The target was guanylate kinase from Candidatus Liberibacter solanacearum, or a portion of it: MSHIFVLMGKAGVGKTSIAKRVVEESYNLTYPLGTTTRKPRRDEKDGVDYRFISLKRFKEWDKQGRFIETTVYRNEHYGLLKQDILELMDKEFDVLTILTPDGLDVFKKRFGKKVTSIFITPPSEKRVKSEEDISETTGKPNPR

The starting binder was an antibody Fv, numbered sequentially along each chain: VH: EVQLVESGGGLVQPGGSLRLSCAASGYDFGDSFINWVRQAPGKGLEWMGWIFTGDGIAIYADSVKGRFTFSLDTSKSTAYLQMNSLRAEDTAVYYCARKDLGSFREYWGQGTLVTVSS VL: DIQMTQSPSSLSASVGDRVTITCKASQNVRNFLAWYQQKPGKAPKALIYSASSLQSGVPYRFSGSGSGTDFTLTISSLQPEDFATYYCQQYLYLPKTFGQGTKVEIK

The site centred on a helical stretch of the target, where hydrophobic Leu86 and Met89 lay among Lys82, Gln83, Glu87, Asp90 and Lys91. Loop residues Glu92 and Phe93 followed, with Arg110, Lys114, Tyr27 and Asn28 nearby. The heavy chain covered the hydrophobic patch, while the light chain reached Lys91 and Phe93. All structures and binding effects here are model predictions, and experiments might show otherwise.

The first variant combined heavy-chain L101Y with light-chain R30M and Y91P, and was a far poorer predicted binder. Leu101 had rested against target Met89 and Lys114, Arg30 had hydrogen-bonded to the backbone of target Tyr27, and Tyr91 had grazed target Lys91. No reliable pose emerged, and no single mutation could be blamed. The starting design remained the incumbent, the best so far.

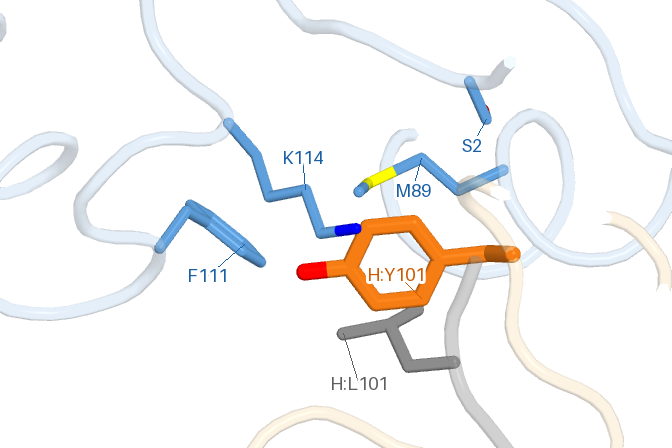
Heavy-chain L101Y near Met89 and Lys114, with the old side chain gray, the new one orange and target residues blue. The close-ups each come from a single predicted structure, whose polar contacts are dashed; the description keeps to bonds found in a majority of the models.

With heavy-chain D55S, predicted affinity decreased sharply. Asp55, in CDR-H2, had formed a salt bridge with target Arg110, which neutral serine cannot do. The variant could not be placed with confidence, suggesting that this charge pair helped anchor the antibody.

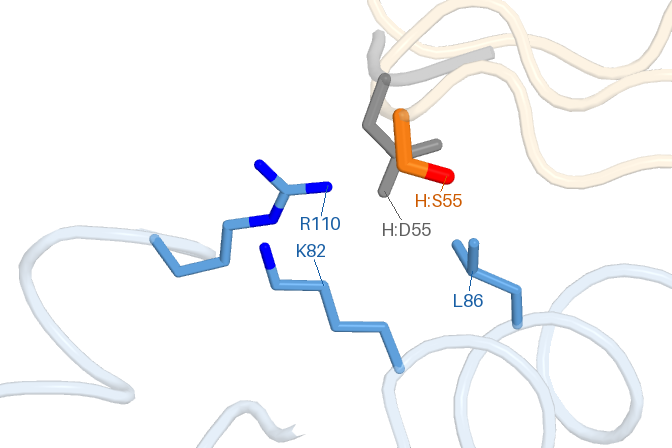
Heavy-chain D55S near target Lys82, Leu86 and Arg110, overlaid on the incumbent's pose.

Heavy-chain K99L and G102H, together with light-chain R30K, were strongly disfavored by the calculation. Lys99, in CDR-H3, had bonded to the backbone of target Asp90 and paired with target Glu92, neither of which a leucine side chain can do. Histidine also added bulk where Gly102 skirted the target, and lysine shortened the reach of position 30. With no dependable pose, these possible costs could not be separated.

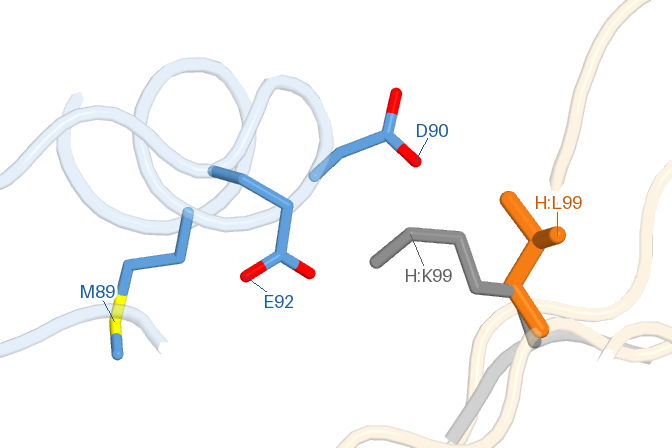
Heavy-chain K99L near target Asp90 and Glu92, overlaid on the incumbent's pose.

A variant carrying heavy-chain F33K and K99N plus light-chain L94R underperformed badly in silico. Phe33, in CDR-H1, had lain against target Leu86, Met89 and Asp90, and Leu94 against target Glu87. Placing a charge on the hydrophobic patch while removing the charge of Lys99 may have been costly, but the binding mode was unresolved.

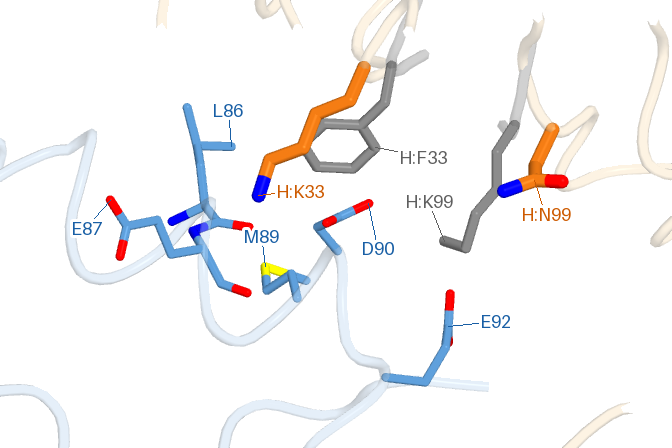
Heavy-chain F33K and K99N near target Leu86, Met89, Asp90 and Glu92, overlaid on the incumbent's pose.

Heavy-chain L101K with light-chain R30F and F32E proved far inferior by the score. Charged residues replaced Leu101, beside target Met89 and Lys114, and Phe32, which had leaned on target Lys91 and Phe93. Position 30 also lost its hydrogen-bonding side chain. No trustworthy pose showed which change mattered.

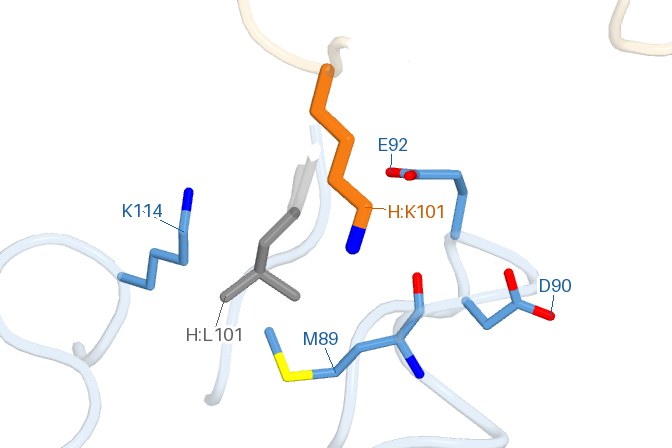
Heavy-chain L101K near target Met89 and Lys114, overlaid on the incumbent's pose.

Heavy-chain D55E gave a better predicted binder and became the incumbent. Glutamate kept the salt bridge with target Arg110 and also packed against that residue. Heavy-chain Asp31 gained its own salt bridge to Arg110, although heavy-chain Ser103 lost a backbone hydrogen bond to target Glu92. The extra methylene probably let the acid meet the arginine more comfortably.

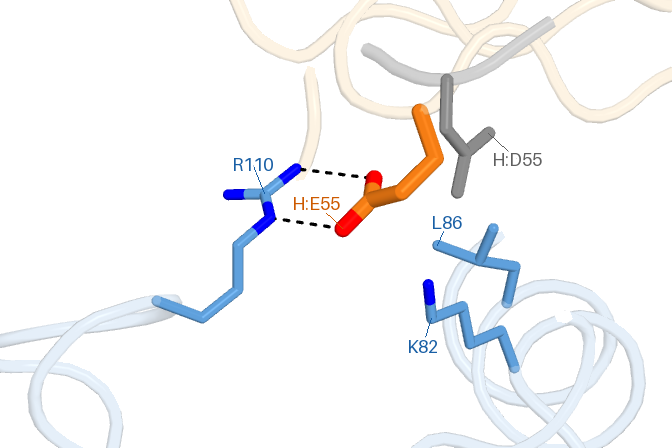
Heavy-chain D55E beside target Lys82, Leu86 and Arg110.

Heavy-chain K99R left predicted affinity about the same, so lysine stayed. Arginine preserved the bonds to the target's Asp90 backbone and Glu92, and added a salt bridge with Asp90 and packing against Glu92. A long, positive side chain seemed sufficient, as the added contacts brought no clear gain.

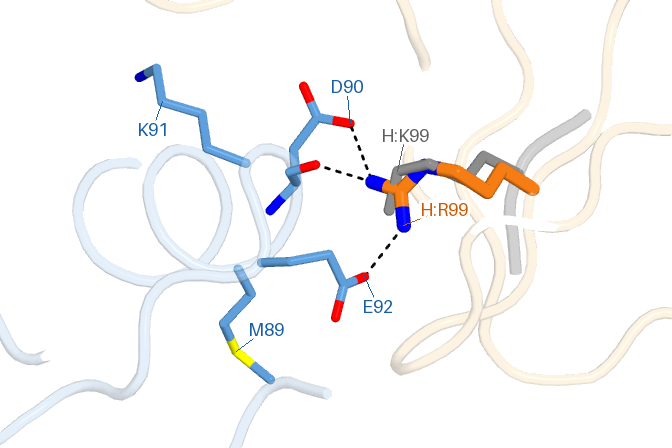
Heavy-chain K99R beside target Asp90 and Glu92.

Light-chain Y91W, in CDR-L3, underperformed the incumbent in silico. Tryptophan packed against target Lys91, which tyrosine had only brushed. The contacts did not explain the decline.

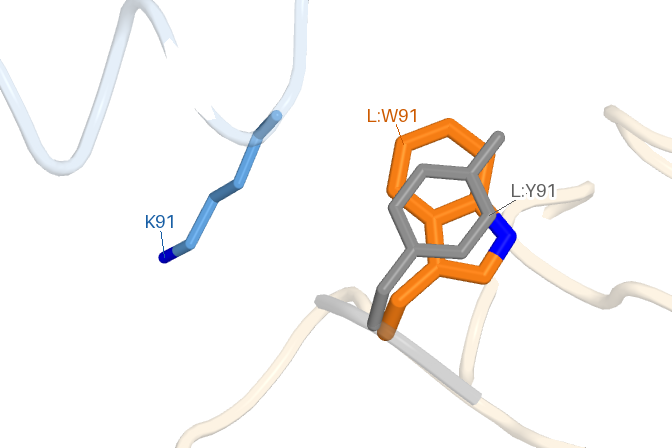
Light-chain Y91W beside target Lys91.

Predicted affinity fell steeply when heavy-chain F33D accompanied light-chain R30T and F32L. Aspartate put a negative charge near target Leu86, Met89 and the already acidic Asp90. The light-chain replacements were smaller than the residues that had reached target Tyr27 and Phe93. Any of these could have contributed, and the pose was uncertain.

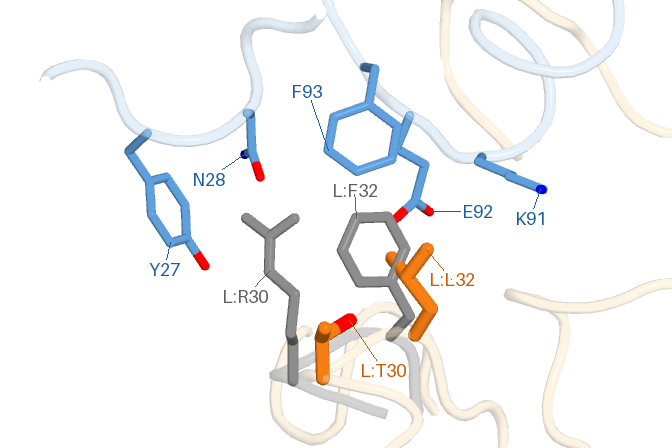
Light-chain F32L and R30T near target Tyr27, Lys91 and Phe93.

Heavy-chain G102M was heavily disfavored by the calculation. Gly102 had lightly touched target Met1, Ser2, Glu92 and Lys114. Methionine packed against Met1 and Lys114, and heavy-chain Lys99 gained a salt bridge to target Asp90, so the contacts did not account for the loss. CDR-H3 may have needed glycine's small size or backbone freedom.

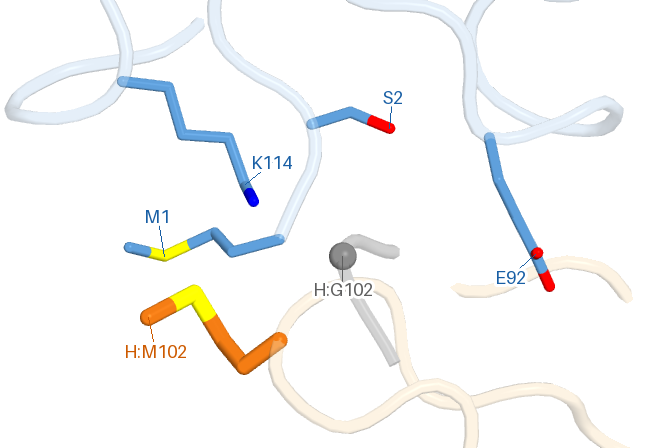
Heavy-chain G102M among target Met1, Ser2, Glu92 and Lys114.

Heavy-chain E55D and E106D with light-chain L92I made a much poorer predicted binder, with no credible pose. The reversion at 55 undid the earlier gain, but aspartate there had supported a pose before, so the other mutations probably contributed. Glu106 had no steady target contact, whereas Leu92 had touched target Phe93 and bonded through its backbone to target Lys91.

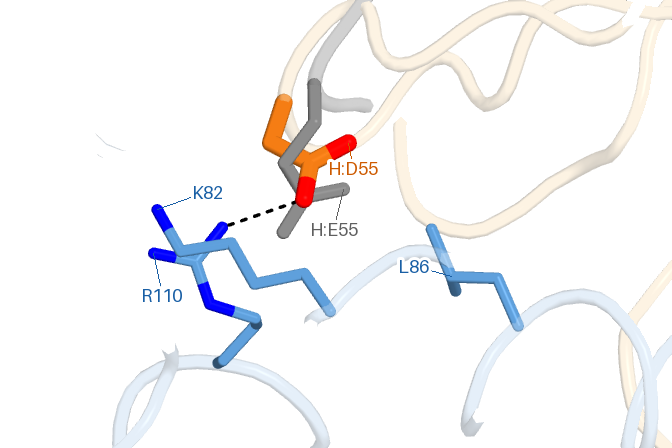
Heavy-chain E55D near target Lys82, Leu86 and Arg110.

The combination of heavy-chain F33R and I59H with light-chain R30F was markedly inferior by the score. It again charged position 33, while altering Ile59, which had met target Gln83, and removing Arg30's bond to the target's Tyr27 backbone. The complex was too uncertain to apportion the loss.

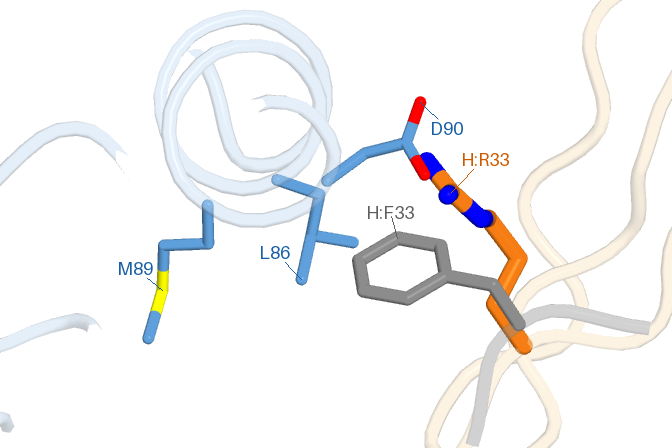
Heavy-chain F33R near target Leu86, Met89 and Asp90, overlaid on the incumbent's pose.

Heavy-chain K99H plus light-chain F32M and L92Q underperformed by a wide margin in silico. His99 hydrogen-bonded to target Asp90 but lost the salt bridge to Glu92, as might be expected of a shorter, mostly neutral residue. Met32 kept contact with target Phe93 but not Lys91, while Gln92 kept the backbone bond to Lys91 but left Phe93. Gains elsewhere apparently did not compensate.

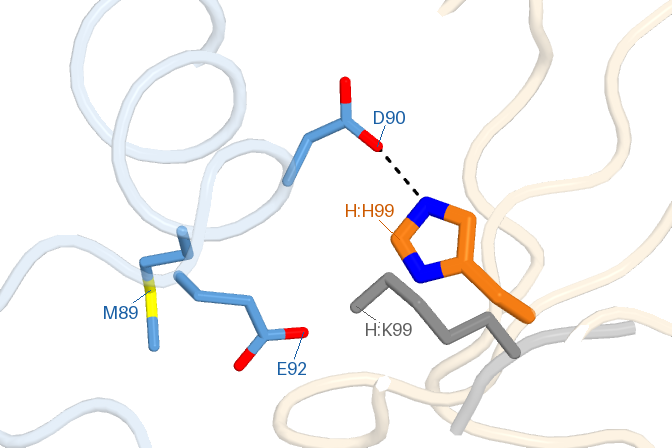
Heavy-chain K99H beside target Asp90 and Glu92.

The calculation showed no real preference for heavy-chain D31E, and Asp31 was retained. Either acid formed the salt bridge with target Arg110, and the return of the backbone bond from heavy-chain Ser103 to target Glu92 made little difference. Length seemed to matter less here than at position 55.

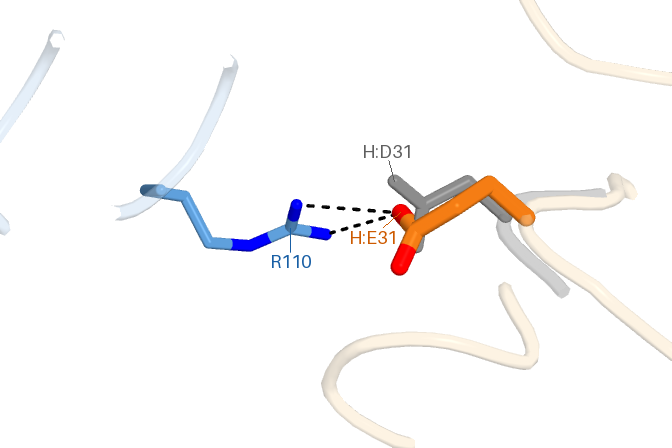
Heavy-chain D31E beside target Arg110.

Heavy-chain F33I produced a large decrease in predicted affinity. Isoleucine still touched target Leu86 and Asp90 but no longer reached Met89. Neighbouring heavy-chain Trp50 lost its packing on Leu86 and its hydrogen bond to Asp90, although other contacts formed elsewhere. Hydrophobicity alone seemed insufficient: the ring probably both covered the patch and supported Trp50.

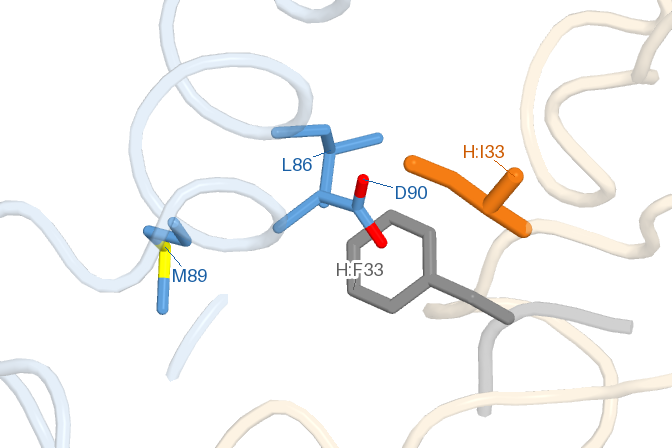
Heavy-chain F33I beside target Leu86, Met89 and Asp90.

Heavy-chain I57V and A58T with light-chain F32R outperformed the incumbent in silico and replaced it. Arg32, in CDR-L1, kept the packing against target Phe93, added packing against Glu92, and hydrogen-bonded to Asn28 and the backbones of Lys91 and Glu92. Val57 held target Gln83 and Leu86 but gave up Lys82, which heavy-chain Glu55 now touched. Thr58 brushed Gln83, and heavy-chain Lys99 gained a salt bridge to target Asp90. Arginine's hydrogen bonds offered a plausible explanation, though no variant isolated that mutation.

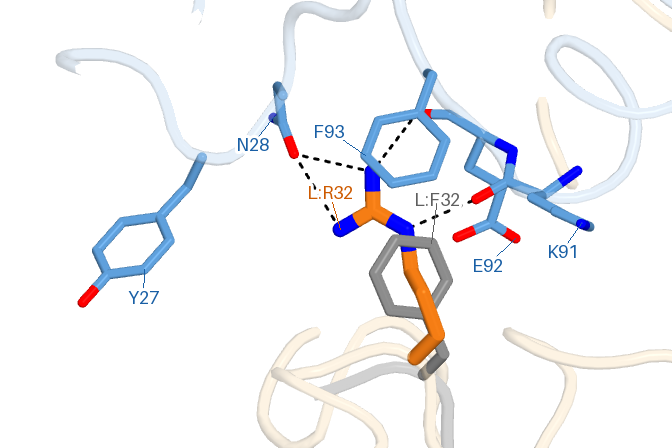
Light-chain F32R among target Asn28, Lys91, Glu92 and Phe93.

The best design overall therefore carried heavy-chain D55E, I57V and A58T and light-chain F32R. It was a far better predicted binder than the start, with a moderately confident interface: VH: EVQLVESGGGLVQPGGSLRLSCAASGYDFGDSFINWVRQAPGKGLEWMGWIFTGEGVTIYADSVKGRFTFSLDTSKSTAYLQMNSLRAEDTAVYYCARKDLGSFREYWGQGTLVTVSS VL: DIQMTQSPSSLSASVGDRVTITCKASQNVRNRLAWYQQKPGKAPKALIYSASSLQSGVPYRFSGSGSGTDFTLTISSLQPEDFATYYCQQYLYLPKTFGQGTKVEIK

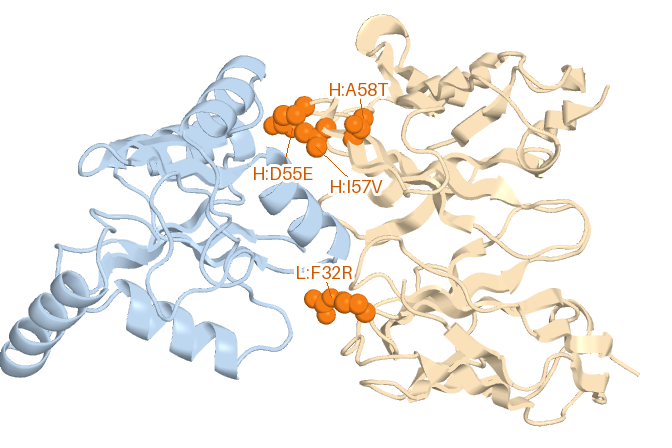
The final complex, with the target pale blue, the binder pale orange and side chains differing from the start as orange spheres.

For this target, the predictions favored aromatic cover over the helix, from heavy-chain Phe33, Trp50 and Phe52 around target Leu86, with Phe33 and Leu101 meeting Met89. Around that core they favored complementary charges. Target Arg110 suited glutamate at heavy-chain 55 and either acid at 31, while target Asp90 and Glu92 suited lysine or arginine at heavy-chain 99, with light-chain Lys96 also pairing with Asp90. At the target's Lys91 to Phe93 segment, the best design used light-chain Leu92 and Arg32, the latter supported only as part of a combination.

The predictions argued against removing the charge at heavy-chain 55, exchanging the ring at heavy-chain 33 for isoleucine, or enlarging heavy-chain Gly102 or light-chain Tyr91. Charges at heavy-chain 33 and neutral residues at 99 also fared poorly, though only alongside other mutations. Added contacts alone were no guarantee of a better predicted binder.